Replacements in a minibinder against an abalone lectin-like protein

The target is C-type lectin domain family 6 member A-like, from Haliotis, possibly just one domain of it. The site combines an exposed strand, neighbouring loops and a helix face. The binder has 64 residues, and its third strand pairs with that target strand.

Target sequence: MSKECVLYQRSVSTTDDFTISPSVTVYGVCPSGFSVLHRRCIKIVTDRLNWNAAKELCRGHGAELITLESQAKMSTFRDLMLADGYGSYNDYFWCGASEVNGVWQWIDGETFSSNSDLWCDNQPGGANEHCTMIRKETFNCFHDELCDSNHPFVCEIEI

Starting binder: MSKDRKIAFIFPDEEDPDYLFINLIEKINGETKSIILRAPAEPELVKEIVKQLRKKGYEVKIVR

The two are predicted to dock like this:
Amino acid sequence: MSKECVLYQRSVSTTDDFTISPSVTVYGVCPSGFSVLHRRCIKIVTDRLNWNAAKELCRGHGAELITLESQAKMSTFRDLMLADGYGSYNDYFWCGASEVNGVWQWIDGETFSSNSDLWCDNQPGGANEHCTMIRKETFNCFHDELCDSNHPFVCEIEI
Amino acid sequence: MSKDRKIAFIFPDEEDPDYLFINLIEKINGETKSIILRAPAEPELVKEIVKQLRKKGYEVKIVR
């Protein structure tokens, strides 16, 4: 039973001159300036904006603030951020969740518990901190923060 | 000046274990290009994919 690695492969436009095998297919392509994260495209924005301004900037590009709704997605996000050199970046990043009427919810309206294991230890903490950010350096859990604070952020488009 | 880099993440297709995904990310002269490829999870093919990616200058990370 032989496997034939044949150079019957269409070139992929986003990685010029890349050709591997006819059994490898293009699943999706991210817009210019976006990096792929699993089956989504993300853009890390180092300009510092408050939460609402960050959200609107993402929407202006046809994106949303990133949602990190599972440990699996958060772990992959961490690997991408560390590989891209953000482990020494000394600031937290806005994410797409906020507290509305005492209930935490993702930007699409799905709710999640203040007791979720996605929160860092002792978080959420502040009574007036109604917006979420991913912990600096480790990128493995959430903090809450004052929505008017200026921070970098991550935009996301689903493929 | 931004640092050029090429990185590939290879991870399983959780919906079909006979396949895997390959996330290719290139940052060249400050411009980011990225693509998602899908391939059979065959050991011989995977070994050749990794070899070709490294030959093209990719840092390859296999994600479990």

All structures and binding outcomes here are computed predictions, with nothing measured at the bench. Each round modifies the current lead, initially the starting binder, and is compared with it. Replacements are always in the binder.

Round 1. Leucine goes in place of Phe21, which rests against target Tyr27 and Arg39, and valine in place of Ala39, which touches target Val24. Carrying both, the predicted complex appears less stable than the current lead. No reliable binding arrangement emerges, so there are no new contacts to read. Losing the flat ring or crowding position 39 could be responsible. Neither replacement is kept.

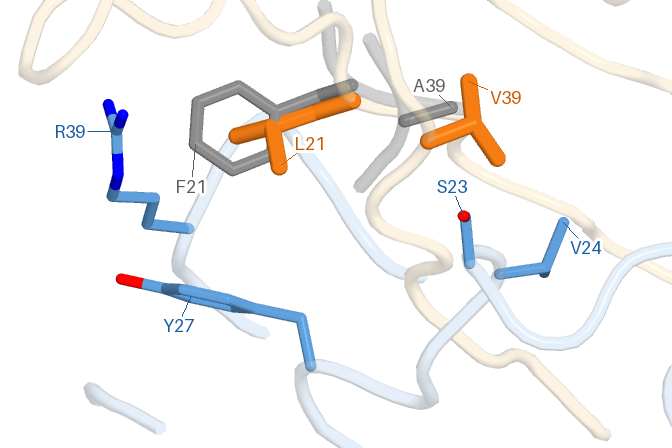
Leucine at 21 and valine at 39 near target Ser23, Val24, Tyr27 and Arg39, with old side chains gray, new ones orange and target residues blue. Here and below, any dashes link polar atoms that lie close in one sampled model; the text goes by what most predictions agree on, which may be fewer bonds.

Round 2. Threonine goes in place of Glu42, a loop residue with no lasting target contact. Predicted binding holds about level. Threonine finds no steady partner either, suggesting that this position matters little to the interface. The current lead stands.

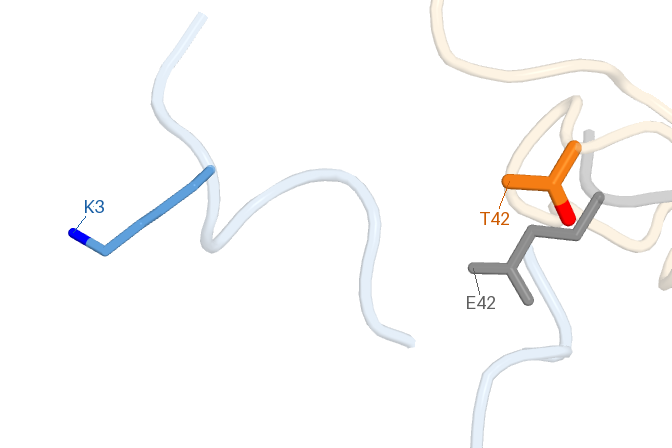
Threonine in place of Glu42, shown with target Lys3.

Round 3. Tyrosine goes in place of Arg5, a first-strand residue that lies against target Ala83 and Asp84, hydrogen-bonding to the former's backbone and forming a salt bridge with the latter. The computed verdict is strongly beneficial. Tyrosine gives up both polar bonds but covers target Leu80 as well as Ala83 and Asp84, while binder Phe9 and Val63 reach target Thr76 and Ala72. Burying this partly hydrophobic helix face under a ring is probably worth more than an exposed charge pair. This becomes the current lead.

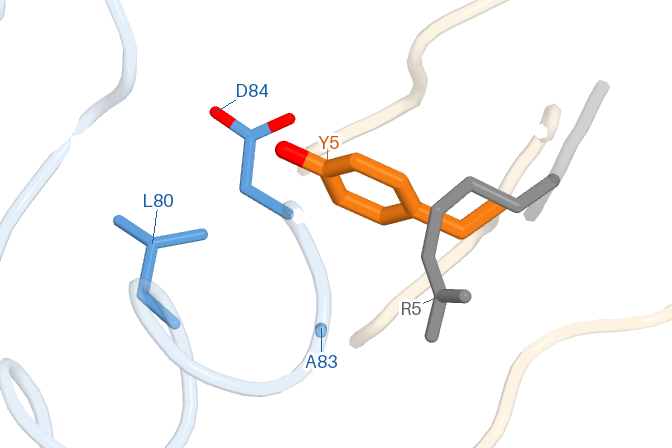
Tyrosine in place of Arg5, with target Leu80, Ala83 and Asp84.

Round 4. The third strand takes alanine in place of Ser34, which hydrogen-bonds to the backbone of target Phe34 and Val36, and leucine in place of Ile35, which touches target Val29. The predicted consequence is no real difference. Alanine loses those bonds but keeps the backbone pairing with target Cys30, and leucine still meets Val29. The serine hydroxyl therefore looks dispensable. The pair is not carried forward.

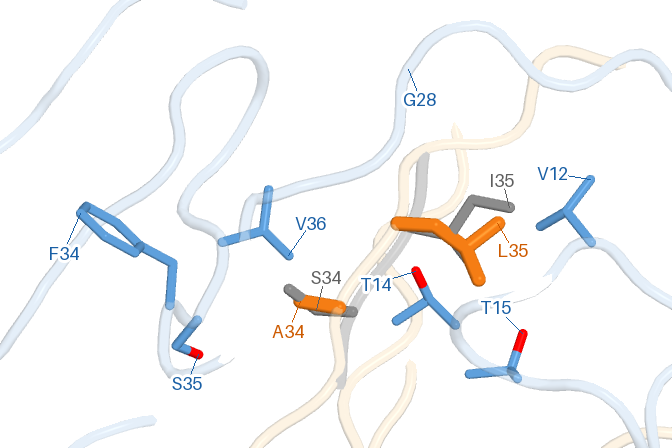
Alanine at 34 and leucine at 35, with target Gly28, Phe34, Ser35 and Val36.

Round 5. Arginine returns in place of Tyr5, which covers target Leu80, Ala83 and Asp84. Glutamine goes in place of Asn23, a second-strand residue that touches target Val36 and hydrogen-bonds to the His38 backbone. The modelled complex appears far less stable than the current lead, with no dependable placement of the binder. Undoing round 3 probably explains much of this; the longer amide at 23 may add to it. Both are dropped.

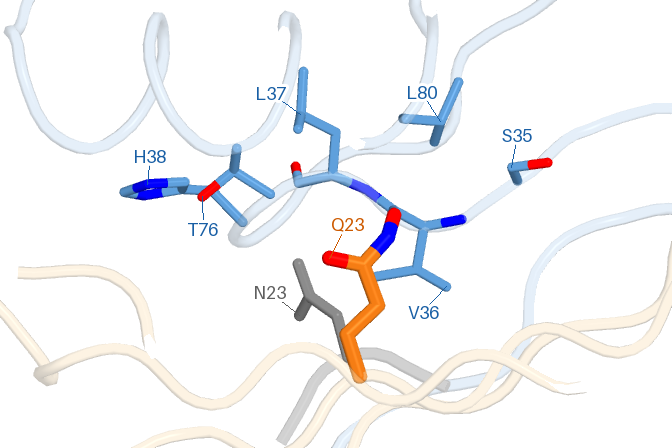
Glutamine in place of Asn23, with target Val36, Leu37 and His38.

Round 6. Asparagine goes in place of Ile25, which touches target Ser35 and Val36. Leucine goes in place of Ile36, which pairs with the target strand and contacts Tyr27, Val36, Arg39 and Ile159. Glutamate goes in place of Gln52, a helix residue grazing target Phe18. Predicted binding improves. Asn25 adds a hydrogen bond to the target Val36 backbone and reaches Leu80, Leu36 keeps the pairing while trading Val36 for Gly28, and Glu52 settles against target Ile20. Satisfying an exposed backbone group is a plausible benefit, but no replacement can be credited alone. All three enter the current lead.

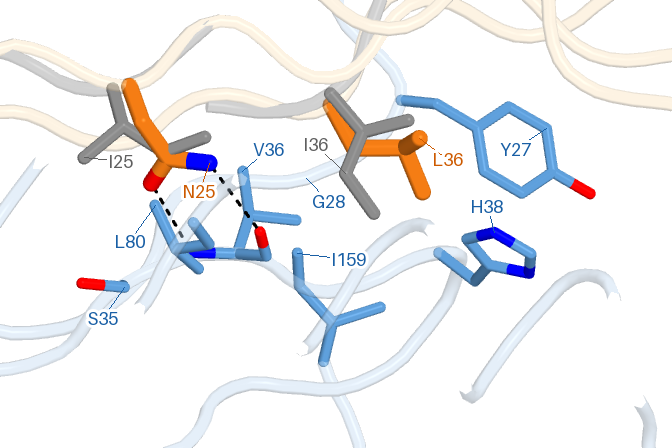
Leucine at 36 and asparagine at 25, with target Tyr27, Gly28, Val36, Leu80 and Ile159.

Round 7. Methionine goes in place of Asn23, which bonds to the target His38 backbone, and tyrosine in place of Arg38, which pairs with target Thr25 and lies against Tyr27. The computed verdict is detrimental. Methionine keeps the same neighbours but cannot make asparagine's hydrogen bond. Tyr38 retains the pairing and the Tyr27 contact, though a further bond to Thr25 disappears. These polar losses may explain the decline, and the current lead stays.

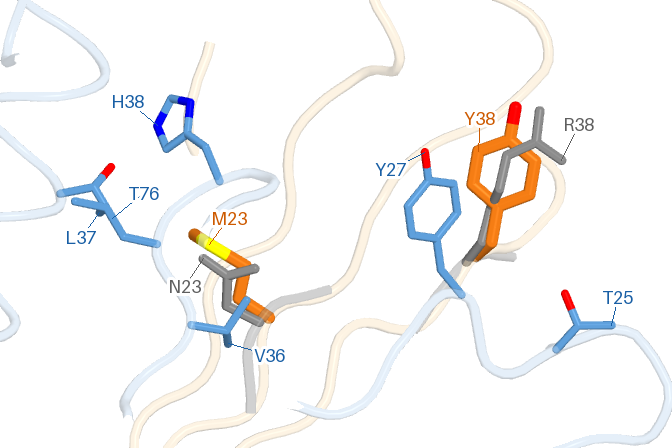
Methionine at 23 and tyrosine at 38, with target Thr25, Tyr27, Val36 and His38.

Round 8. Serine goes in place of Lys3, which skims target Ala83 and Gly85; lysine in place of Tyr5, the ring over target Leu80, Ala83 and Asp84; and valine in place of Asn25, which bonds to the target Val36 backbone. The consequence is a large predicted loss. Ser3 has no steady partner, Lys5 only brushes Ala83, and Val25 retains just Leu80. Binder Asn23 also shifts its bond from target His38 to Val36. Weakening both the helix cover and the backbone bonding probably costs most. None is kept.

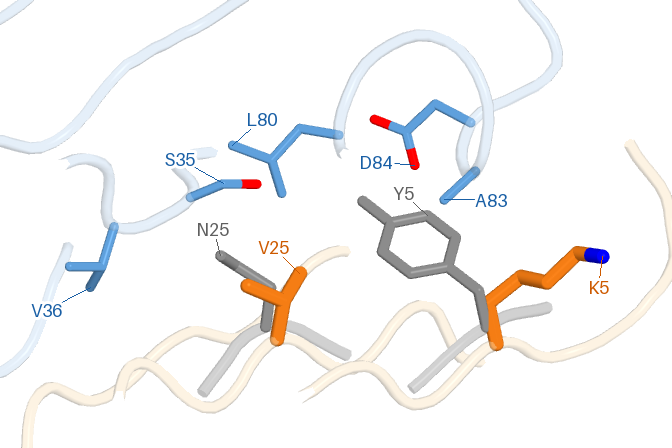
Valine at 25 and lysine at 5, with target Val36, Leu80, Ala83 and Asp84.

Round 9. Valine again goes in place of Asn25, the partner of target Val36, and alanine in place of Ser34, which bonds to the target Phe34 backbone. Asparagine goes in place of Leu36, which sits among target Tyr27, Gly28, Arg39 and Ile159. The predicted complex appears less stable than the current lead. Both side-chain hydrogen bonds vanish, and Asn36 keeps the strand pairing but no longer nestles against Gly28 or Arg39. Given round 4, the likelier causes are the lost bond at 25 and a polar amide in hydrophobic surroundings at 36. The variant is set aside.

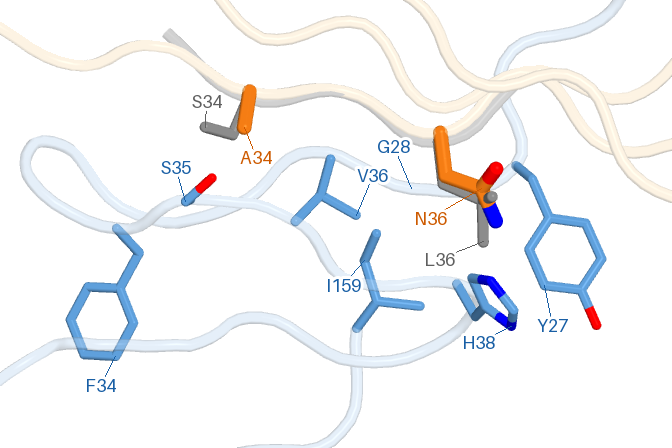
Asparagine at 36 and alanine at 34, with target Tyr27, Gly28, Phe34 and Ile159.

Round 10. Glycine goes in place of Met1, which grazes target Asp84; histidine in place of Asn25, bonded to target Val36; and methionine in place of Ile35, beside target Val29. Predicted binding is about unchanged. The Gly1 backbone hydrogen-bonds to target Tyr86, and His25 reproduces asparagine's contacts, bond included. Met35 makes only glancing contacts, and binder Ser34 loses its bonds to target Cys30 and Phe34. Gains and losses may cancel. The current lead remains.

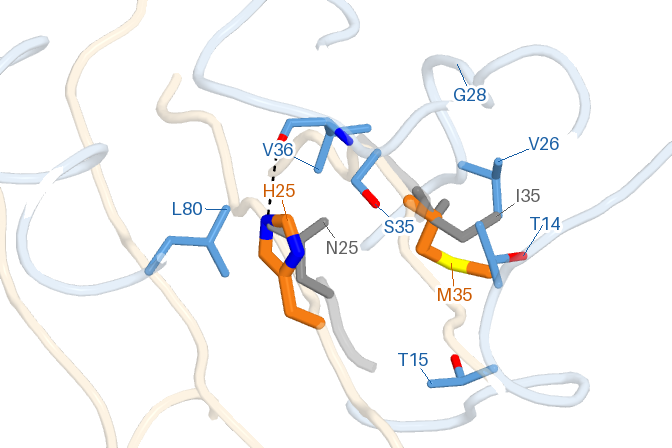
Methionine at 35 and histidine at 25, with target Val26, Gly28, Val36 and Leu80.

Round 11. Leucine goes in place of Ile35, the neighbour of target Val29, this time alone. The computed verdict is inconsequential. Leucine makes the same contact, so either branched hydrophobic side chain seems to serve. Isoleucine stays.

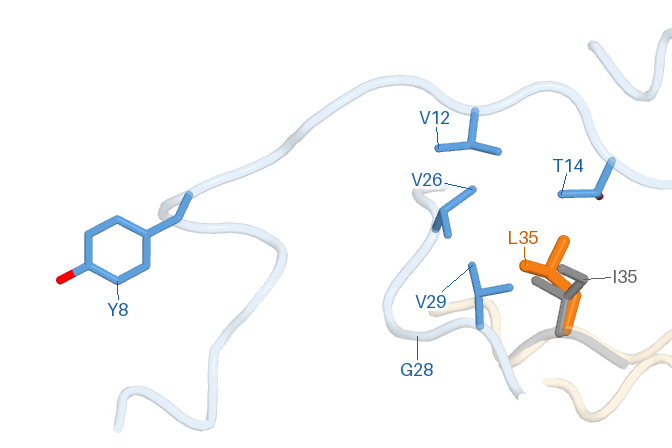
Leucine in place of Ile35, with target Val26, Gly28 and Val29.

Round 12. Glycine goes in place of Met1, loosely beside target Asp84, and alanine in place of Ser34, which pairs with target Cys30 and bonds to the Phe34 backbone. The predicted consequence is a gain. Gly1 again bonds to target Tyr86, while Ala34 gives up the Phe34 bond but still fits against Cys30, Ser35 and Val36. Binder Lys3 now meets target Asp84 and Gly85, and Ile7 meets Ala83. The trimmed terminus may sit closer to the target, although each replacement has appeared before in combinations that brought no gain. The pair joins the current lead.

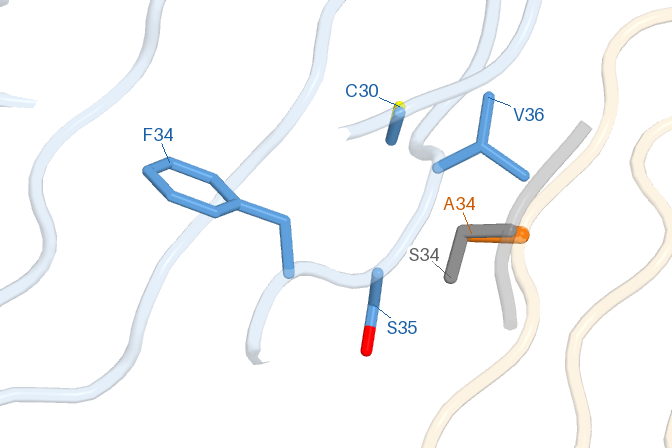
Alanine in place of Ser34, with target Cys30, Phe34, Ser35 and Val36.

Round 13. Valine goes in place of Gly1, bonded to target Tyr86; tyrosine in place of Phe11, which touches target His38; and valine in place of Ala34, tucked against target Cys30, Ser35 and Val36. The modelled complex appears far less stable than the current lead. Tyr11 gains a bond to the His38 backbone, but binder Asn23 loses its close fit there. Val1 loses the Tyr86 bond, and Val34 exchanges target Val36 for Phe34. Extra bulk at positions that suit small residues is a plausible cause. All three are discarded.

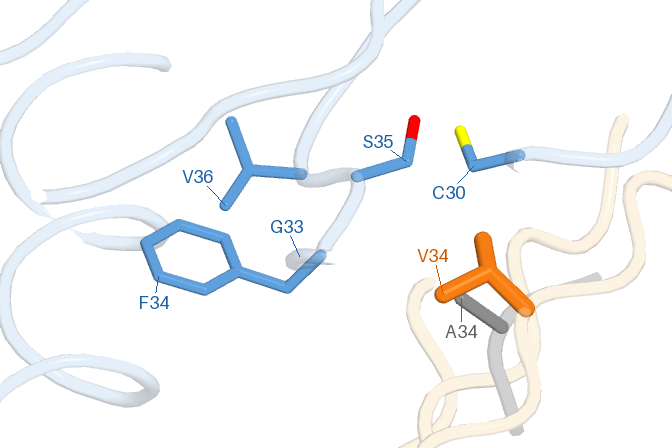
Valine in place of Ala34, with target Cys30, Phe34, Ser35 and Val36.

Round 14. Glutamine goes in place of Phe9, a first-strand ring spanning target Thr76, Asp79 and Leu80. Predicted binding worsens. Glutamine hydrogen-bonds to the Thr76 backbone but loses Asp79 and Leu80. As in round 3, broad nonpolar coverage of this helix seems more valuable than a polar bond. Phenylalanine stays.

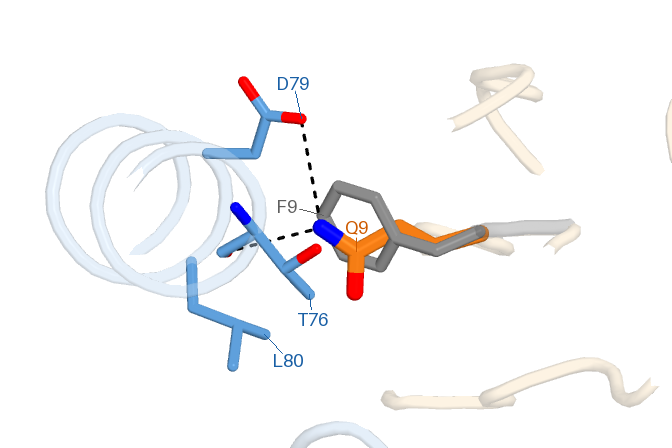
Glutamine in place of Phe9, with target Thr76, Asp79 and Leu80.

Round 15. Methionine goes in place of Tyr5, over target Leu80, Ala83 and Asp84; arginine in place of Phe11, beside target His38; and tyrosine in place of Leu53, a helix residue against target Phe18. The computed verdict is detrimental. Met5 keeps tyrosine's neighbours, Arg11 hydrogen-bonds to His38, and Tyr53 bonds to the Phe18 backbone and reaches Ile20. These contacts do not explain the decline, though flexible chains may fit less snugly than the two rings they replace. The current lead is unchanged.

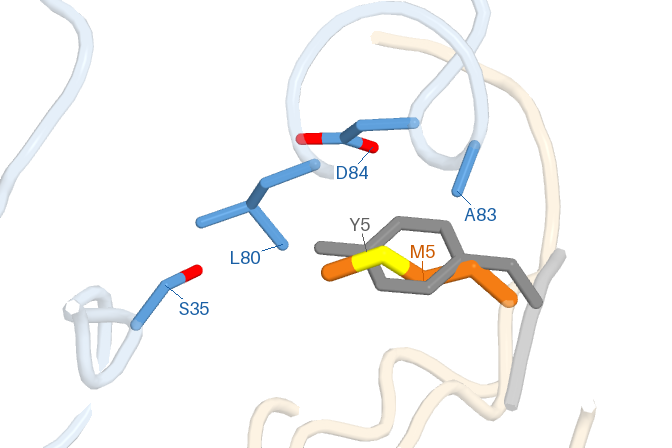
Methionine in place of Tyr5, with target Leu80, Ala83 and Asp84.

Round 16. Proline goes in place of Tyr58, a loop residue with no persistent target contact in the current lead. The consequence is a large predicted loss. Proline makes no steady contact either, yet binder Gly1 and Lys3 lose their hold on target Asp84, Gly85 and Tyr86. The effect is probably indirect, with proline's constrained backbone or the missing ring disturbing the binder's fold. Tyrosine stays.

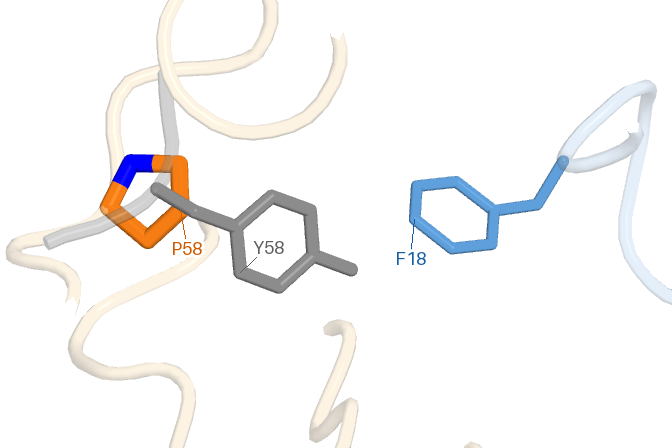
Proline in place of Tyr58, shown with target Phe18.

The best design is the one from round 12, predicted to bind far better than the start. It carries Gly1, Tyr5, Asn25, Ala34, Leu36 and Glu52.

Final binder: GSKDYKIAFIFPDEEDPDYLFINLNEKINGETKAILLRAPAEPELVKEIVKELRKKGYEVKIVR

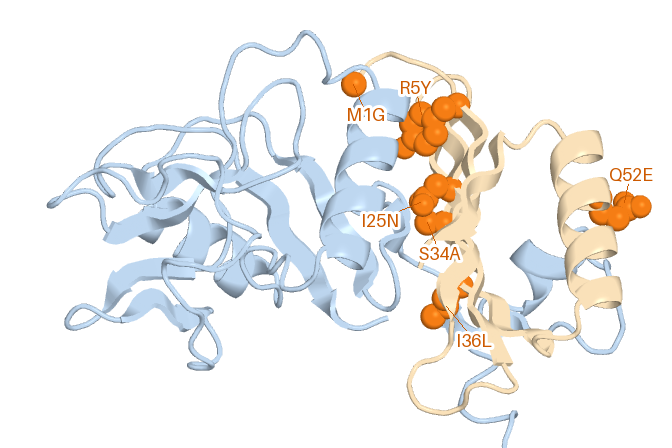
The whole final complex, with the target pale blue, the binder pale orange and side chains that differ from the start as orange spheres.

The predictions favor a binder whose positions 34, 36 and 38 pair backbone to backbone with target Thr25, Tyr27, Gly28 and Cys30, and whose aromatic rings at 5 and 9 cover the helix around target Leu80. Those rings have the clearest support, from single replacements.

Combined replacements suggest a preference for asparagine at 23 and a hydrogen-bonding side chain at 25, addressing the backbone of target His38 and Val36. They also point to small residues at 1 and 34 and a hydrophobic one at 36. Binder Phe11, Phe21 and Leu53 rest against target His38, Tyr27 and Phe18 respectively and appear worth retaining, while 35 and 42 tolerate the modest changes tried.

The predictions disfavor positive charge at 5, glutamine at 9, proline at 58, and adding hydrogen bonds at the expense of well-fitted nonpolar surface.